Mutations in a nanobody modelled against the ribosomal protease Prp

The surface covered by the binder comprised one face of a helix and the neighbouring strand and loops of the ribosomal processing cysteine protease Prp from Erysipelotrichaceae. The binder was a nanobody with three binding loops, CDR1 to CDR3. All structures and binding effects described here, however plausible, were computed and not measured.

Target sequence: MIHIAVNESNHRIVDLEIKGHAGSDVYGHDLVCAVVSGIGTGLCNALDELCGVKDIVVEEGHISIHIQHPSERTELILRTGLIQLQTAMEANRKFIIIKISEV

Starting nanobody: QVQLVESGGGLVQAGGSLRLSCAASGILKWGVDLAWYRQDPGKQRALVARIGSRGSPEYDDSVKGRFTISRDNAKNTVHLQMNSLKPEDTAVYYCNAKIAFTGQEYWGQGTQVTVSS

The two are predicted to dock like this:
Amino acid sequence: MIHIAVNESNHRIVDLEIKGHAGSDVYGHDLVCAVVSGIGTGLCNALDELCGVKDIVVEEGHISIHIQHPSERTELILRTGLIQLQTAMEANRKFIIIKISEV
Amino acid sequence: QVQLVESGGGLVQAGGSLRLSCAASGILKWGVDLAWYRQDPGKQRALVARIGSRGSPEYDDSVKGRFTISRDNAKNTVHLQMNSLKPEDTAVYYCNAKIAFTGQEYWGQGTQVTVSS
């Protein structure tokens, strides 16, 4: 199961975290993990390259992004990535949970 | 396409130092772990040192305190500073890139390190 946690403050994303490891024995689970991880690492690279975001963790089964100074540019990039993750969830509801919280 | 190009190998006397370098092209900063492996004749490649996008290094016990891995994320290069070299450090050293989310690995051509007594 992949768990995606998004924290918002003043209607802007300030945290996005992806946790979970695909079990190799579940058909379709590896493909779902690859899609989510590709979107997640793409977000990290876009935020770094376009916005200079450095508060990033990428490890096996764990991606974490913290936005210290939210801006229109960070929000646009992160909201786009969230829409992509939600698109993946709609096709794979048994494997992906997205929780959005106000902090 | 991912390409890895090693440099800095050669012949050195025991107690000496070498600096290996690897230029990685076609790889973005986040989501890629960079590493150095060694291979002895007839054996499988063995991890020497690894460094991820955050720059937290991991070392094989046999090289701790003597070797230092470092990563220049702006140039996407990785270096291995090899100090206090011993004859048992003689091997072909390979640069390795691992894509974190797939586990796909890419390898350089290798560079020979020879440490004479």
């Amino acid at each position: 199961m992949i768990h995606i946690a998004v924290n918002e403050s003043n209607h802007r994303i300030v945290d996005l975290e992806i946790k979970g490891h695909a079990g190799s024995d579940v058909y379709g689970h590896d493909l779902v993990c690859a899609v989510v991880s590709g979107i997640g690492t793409g977000l990290c690279n876009a935020l770094d390259e376009l916005c200079g975001v450095k508060d990033i963790v990428v490890e096996e089964g764990h991606i974490s992004i913290h936005i210290q100074h939210p801006s229109e540019r960070t929000e646009l990039i992160l909201r786009t990535g969230l829409i992509q993750l939600q698109t993946a969830m709609e096709a794979n509801r048994k494997f992906i949970i997205i929780k959005i919280s106000e902090v | 396409q991912v390409q890895l190009v090693e440099s800095g190998g050669g012949l050195v006397q025991a107690g000496g130092s070498l600096r290996l370098s690897c230029a990685a092209s076609g790889i973005l900063k986040w989501g890629v772990d960079l590493a150095w492996y060694r291979q002895d004749p007839g054996k499988q490649r063995a991890l020497v040192a690894r460094i991820g996008s955050r720059g937290s290094p991991e070392y094989d016990d046999s090289v701790k305190g003597r070797f230092t891995i470092s990563r220049d994320n702006a140039k996407n290069t990785v270096h291995l500073q090899m100090n206090s070299l011993k004859p048992e450090d003689t091997a072909v050293y390979y640069c390795n890139a691992k894509i974190a989310f797939t586990g796909q690995e890419y390898w350089g051509q290798g560079t020979q390190v020879t440490v004479s007594s």

Residues were numbered sequentially along each chain, not by an antibody scheme. Every mutation was in the binder, and each variant was made from and compared with the best design so far.

The first variant combined G31S in CDR1, G55R in CDR2, and A100Y and F101V in CDR3, and was predicted to enhance affinity. Unlike the starting nanobody, it took up a well-defined position. Ser31 formed a hydrogen bond with the target's Asn45, and Val101 rested on the helix at Ala34 and Ser37. Tyr100 lay against the target's Thr41, Val58, Glu59 and Glu60 and hydrogen-bonded to the Glu59 backbone, while Arg55 made no lasting contact. The gain could not be assigned to one mutation, and all four were carried forward.

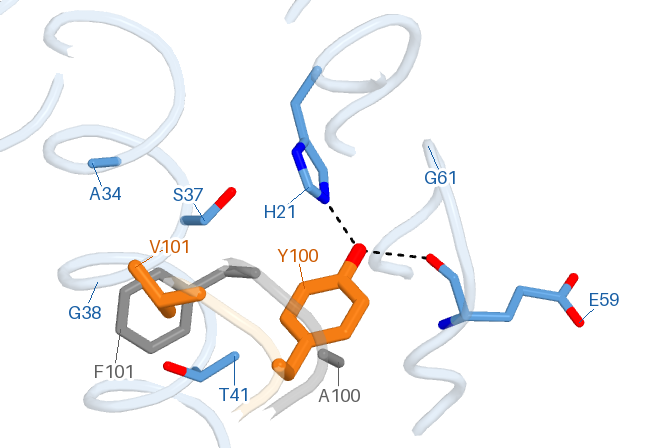
A100Y and F101V near the target's Ala34, Ser37, Thr41 and Glu59, with old side chains in gray, new ones in orange and target residues in blue. Only one of the repeated predictions is pictured each time, with dashes for its possible hydrogen bonds; the description keeps to bonds found in a majority of the models.

For predicted binding, K29I and S31A in CDR1 with Y100R and V101L in CDR3 were very harmful, and the variant could not be placed reliably. It lacked the lysine that had formed a salt bridge with the target's Asp48, the hydroxyl bonded to Asn45 and the ring that had spanned helix and strand. Any of these losses could have contributed.

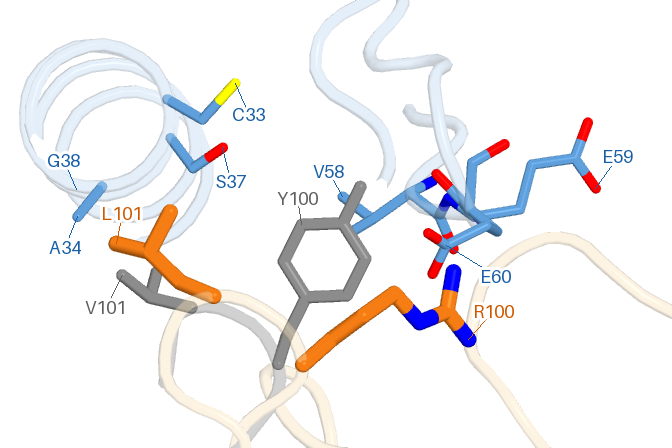
V101L and Y100R laid onto the earlier design's pose, near the target's Ala34, Ser37, Val58 and Glu59.

With K29T alone, the binder's modelled hold on the target loosened, and its position became uncertain. Lys29 had paired with the target's Asp48, despite lying near the like-charged Lys54. Short, uncharged threonine could not form that salt bridge, which probably explained the loss.

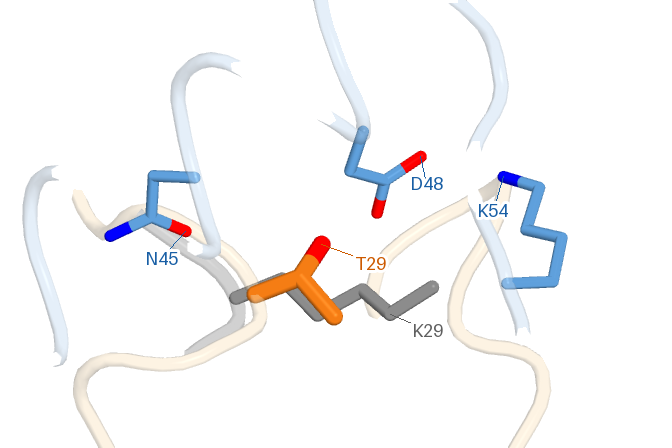
K29T beside the target's Asn45, Asp48 and Lys54.

With K29D, the predicted interaction suffered greatly, and no dependable binding mode emerged. Aspartate put a negative charge where a positive one had met the target's Asp48. Repulsion may explain why it fared worse than threonine.

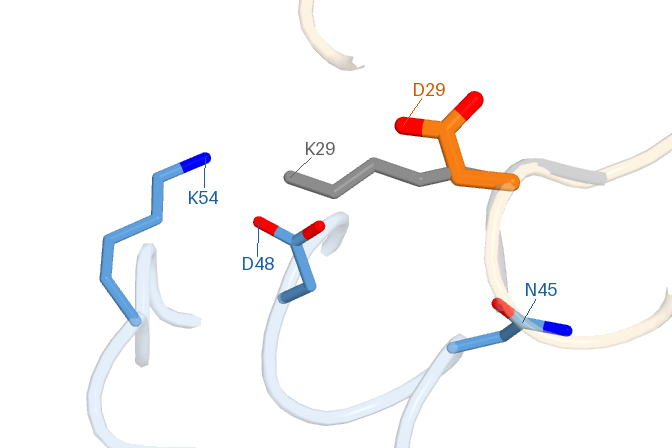
K29D beside the target's Asn45, Asp48 and Lys54.

With S31A in place, the nanobody was expected to bind far less well, and its placement was unresolved. Alanine differs from serine only in lacking the hydroxyl, so the hydrogen bond to the target's Asn45 appeared to be an important anchor.

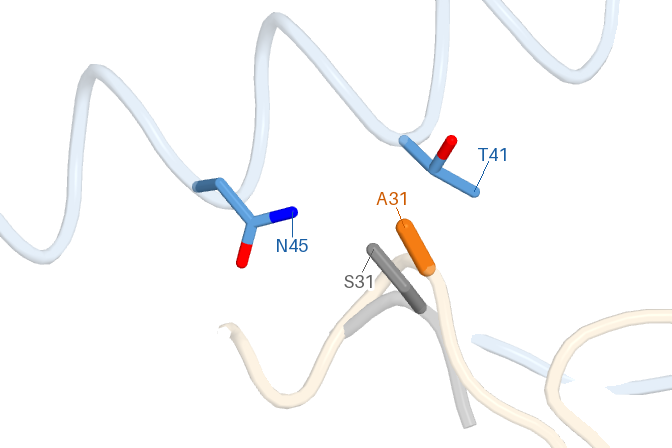
S31A near the target's Thr41 and Asn45.

W30F, in CDR1, was predicted to be roughly affinity-neutral and was not adopted. Like tryptophan, phenylalanine lay against the target's Cys44, Asn45, Ile56 and Val58 and kept a backbone hydrogen bond to Asn45. The hydrogen bond to Asp48 gave way to simple contact, while the binder's Leu28 gained contact with the target's Glu49. In this design, covering the largely nonpolar patch seemed to matter more than the bond to Asp48.

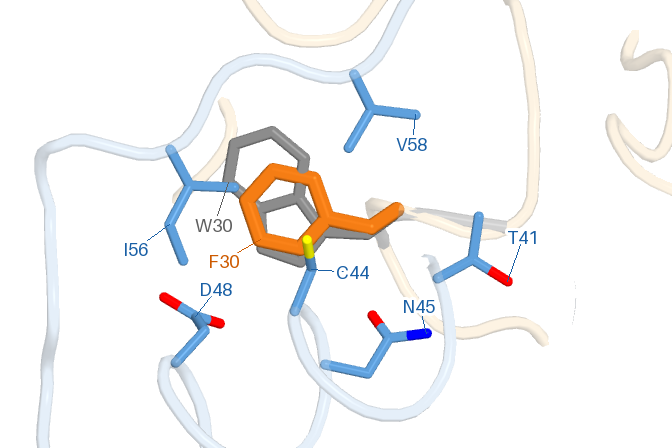
W30F among the target's Cys44, Asn45, Asp48, Ile56 and Val58.

The combination of W30K, S31E and Y100N was highly detrimental to computed binding and left no reliable pose. Two large aromatic residues had become polar ones, probably ill suited to the surface around the target's Val58, and the serine bonded to Asn45 was also gone. Their separate effects were not resolved.

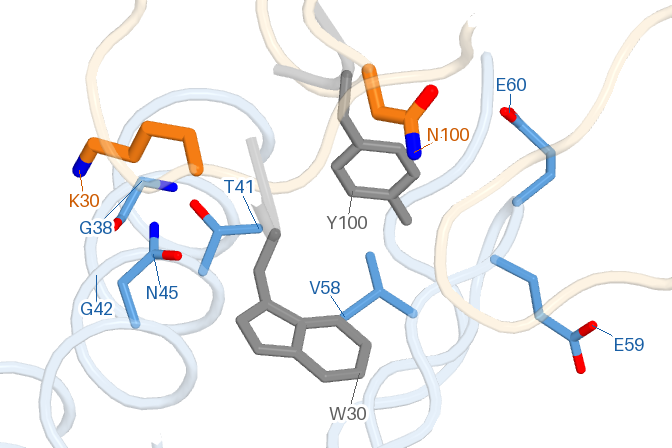
W30K and Y100N laid onto the earlier design's pose, near the target's Thr41, Asn45, Val58 and Glu59.

When L28V was introduced in CDR1, the predicted hold weakened sharply, with no settled position on the target. Leu28 had rested against the target's Asn45. Valine is shorter and branches closer to the backbone, so it may have failed to reach the helix or disturbed the loop.

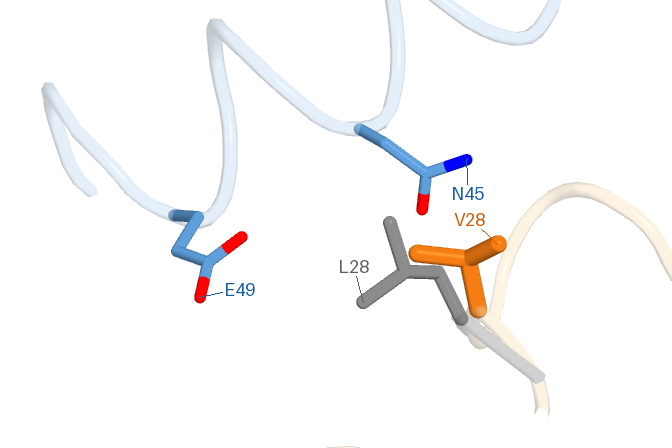
L28V near the target's Asn45 and Glu49.

With S53W in CDR2, the modelled interaction suffered badly, and the variant could not be positioned with confidence. Ser53 had only grazed the target's Val58. That light contact evidently did not imply spare room, since the bulky indole most likely crowded the strand.

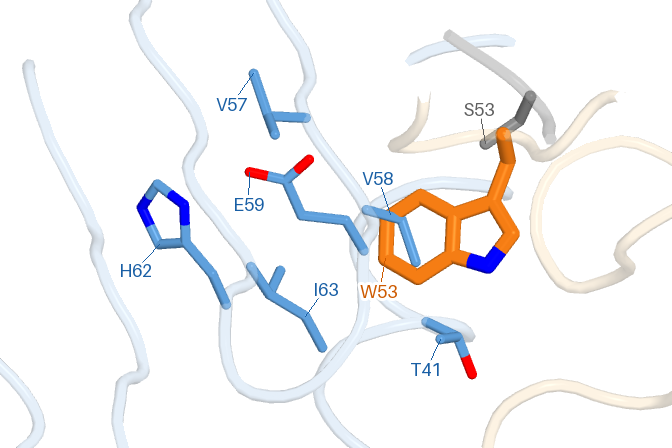
S53W laid onto the earlier design's pose, near the target's Val57, Val58 and Glu59.

Carrying L28P, S53D and V101T, the nanobody was expected to bind much more weakly and had no clear binding mode. Proline constrained CDR1 where leucine had met the target's Asn45, aspartate brought negative charge toward an acidic stretch, and threonine added polarity where valine had covered Ala34. Each was a possible cause.

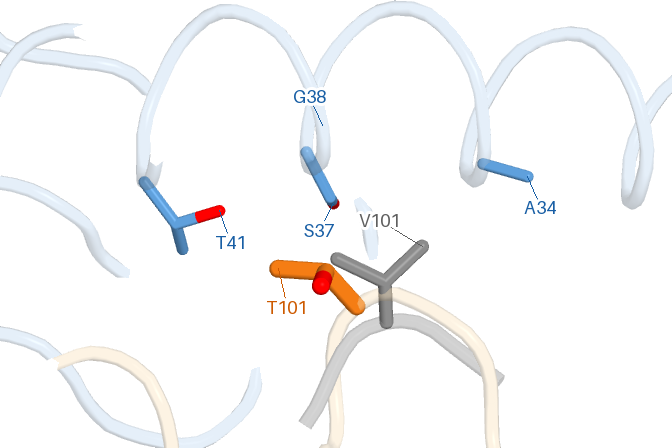
V101T laid onto the earlier design's pose, near the target's Ala34, Ser37, Gly38 and Thr41.

K29R was predicted to enhance affinity and became the best design so far. Arginine kept the salt bridge with the target's Asp48, and the close approach to the target's Lys54 disappeared. Its longer side chain and more spread-out charge may have offered the same attraction with less repulsion.

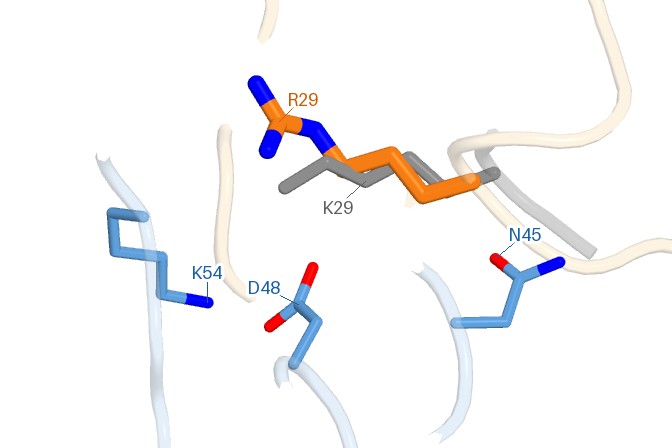
K29R beside the target's Asn45, Asp48 and Lys54.

For modelled binding, S53L and R55Y in CDR2 with Y100N in CDR3 were severely harmful, and the pose became indeterminate. In the parent design, Ser53 sat against the target's Val57 and Val58 and hydrogen-bonded to the Val58 backbone, while Arg55 only brushed Val57. Leucine lacked the serine hydroxyl and asparagine lacked the broad tyrosine ring, but neither change was tested alone.

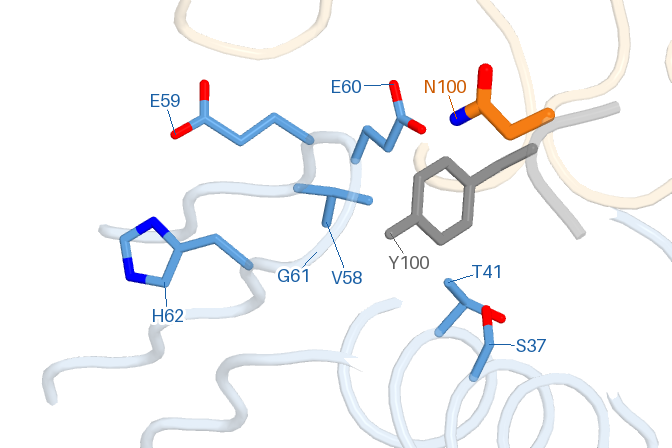
Y100N near the target's Thr41, Val58, Glu59 and Glu60.

With L28G, R54I (in CDR2) and Y100L together, the computed hold loosened greatly, and no placement was trustworthy. Arg54 had only skimmed the target's Val58 and Glu59. The side chain removed from beside the target's Asn45 and the tyrosine removed from beside Glu59 seemed likelier causes, although none was isolated.

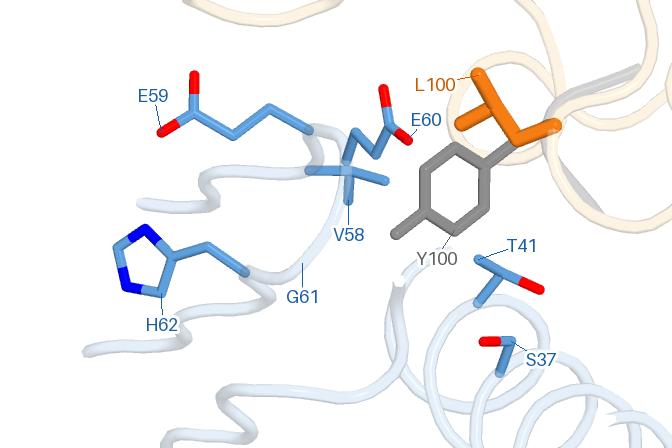
Y100L near the target's Thr41, Val58, Glu59 and Glu60.

With S31P, the predicted interaction deteriorated greatly, and the binder found no definite position. Like alanine, proline had no hydroxyl for the target's Asn45, and it also restricted the backbone. Both results pointed to a need for serine's hydrogen bond.

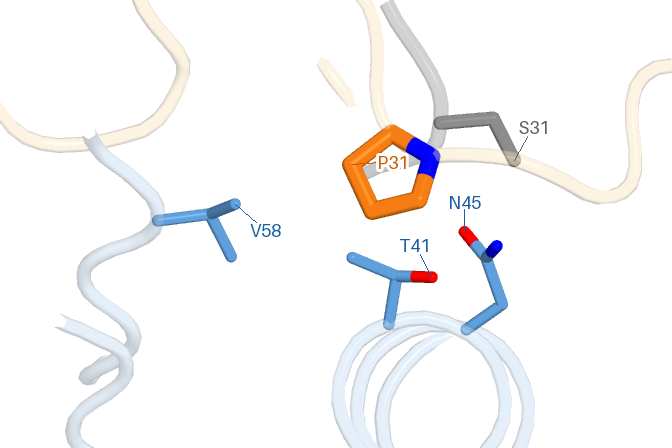
S31P laid onto the earlier design's pose, near the target's Thr41, Asn45 and Val58.

With L28F and L34M in CDR1 and G52F in CDR2, the nanobody was expected to bind better. Phe28 kept leucine's contact with the target's Asn45 and extended to Glu49. Residue 34 made no steady contact before or after, and Phe52 gained only a marginal one with the target's Glu59. Elsewhere, the binder's Arg54 settled against Val57, and the backbones of Arg54 and Arg55 hydrogen-bonded to Glu59, while Arg29 lost its salt bridge with Asp48. A closer fit along the strand may have outweighed that loss. All three mutations were retained, with no way to divide the credit.

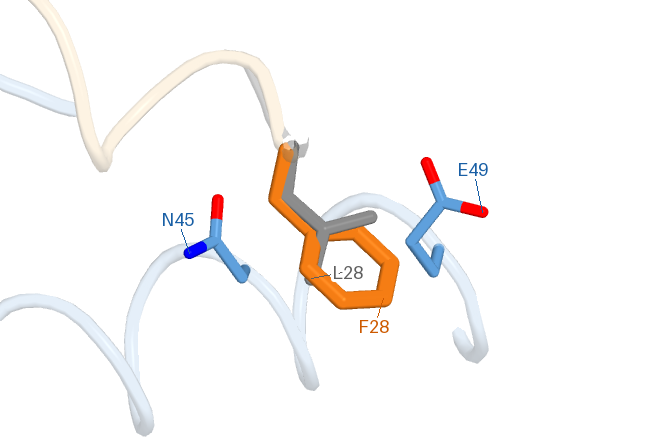
L28F near the target's Asn45 and Glu49.

R29K, Y100L and V101F together were predicted to reduce affinity greatly. Lys29 restored the salt bridge with the target's Asp48 but again lay near Lys54. Leu100 kept only faint contact with Val58, giving up tyrosine's broad footprint and hydrogen bond, and Phe101 met Ser37 and Gly38 instead of Ala34 and Ser37. The backbone bonds from CDR2 to the target's Glu59 were also lost. The salt bridge apparently could not compensate for the loosened strand contacts.

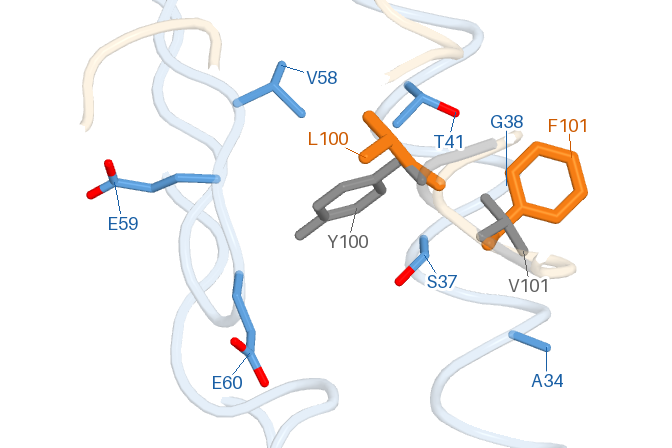
Y100L and V101F near the target's Ala34, Ser37, Gly38, Val58 and Glu59.

For predicted binding, W30Y was very harmful. Tyrosine touched the same target residues as tryptophan and kept the backbone bond to Asn45, but lost the hydrogen bond to Asp48. Phenylalanine had lost that bond harmlessly in an earlier design, so the local contacts did not explain the result. Further away, the binder's Arg54, Arg55 and Tyr100 all lost their hydrogen bonds to the target's Glu59, suggesting that the added hydroxyl had shifted the binder.

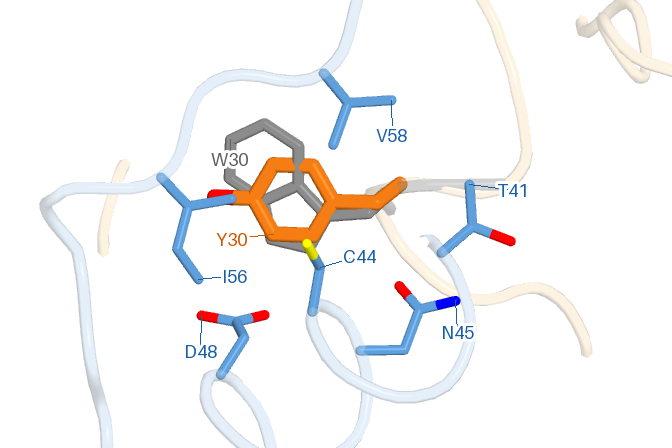
W30Y among the target's Cys44, Asn45, Asp48, Ile56 and Val58.

With D33I in CDR1, the modelled hold tightened, and the mutation was kept. Asp33 had made slight contact with the target's Val58, and Ile33 made no persistent contact, so direct contacts did not account for the gain. Removing a negative charge near an acidic surface, or steadying the loop, may have helped.

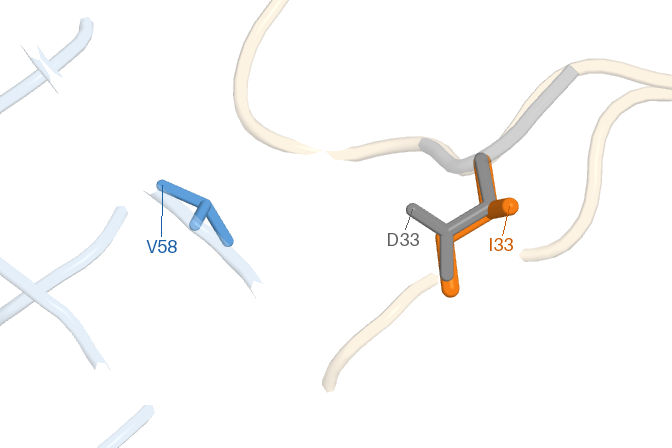
D33I near the target's Val58.

This last variant was the best overall, with a confidently modelled interface and far better predicted binding than the starting nanobody. It carried L28F, K29R, G31S, D33I, L34M, G52F, G55R, A100Y and F101V.

Final nanobody: QVQLVESGGGLVQAGGSLRLSCAASGIFRWSVIMAWYRQDPGKQRALVARIFSRRSPEYDDSVKGRFTISRDNAKNTVHLQMNSLKPEDTAVYYCNAKIYVTGQEYWGQGTQVTVSS

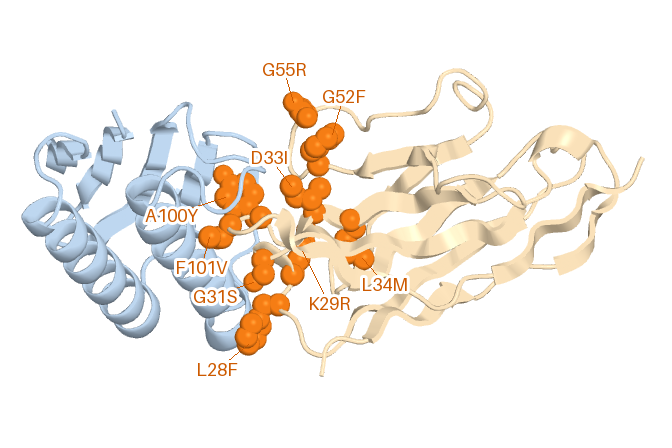
The final complex, with the target in pale blue, the binder in pale orange and side chains that differ from the start as orange spheres.

The predictions favored a binder that gripped helix and strand together. In CDR1, they favored tryptophan at position 30 over the target's Cys44, Ile56 and Val58, with phenylalanine tolerated in an earlier design. They also favored serine at 31 for its bond to Asn45, and leucine or phenylalanine at 28 against the helix. Arginine did best at 29, although in the final model it lay near the target's Lys54 and no longer bridged to Asp48. Isoleucine was preferred to aspartate at 33.

Along the strand, the favored arrangement had a small serine at binder position 53 bonded to the target's Val58 backbone, and the backbones of residues 54 and 55 bonded to Glu59. In CDR3, Tyr100 spanned the target's Ser37, Thr41, Val58, Glu59 and Ile63, and the compact Val101 covered Ala34 and Ser37. Every replacement of these two fared poorly, though always alongside other mutations. The single changes that the predictions advised against were valine at 28, threonine or aspartate at 29, tyrosine at 30, alanine or proline at 31, and tryptophan at 53.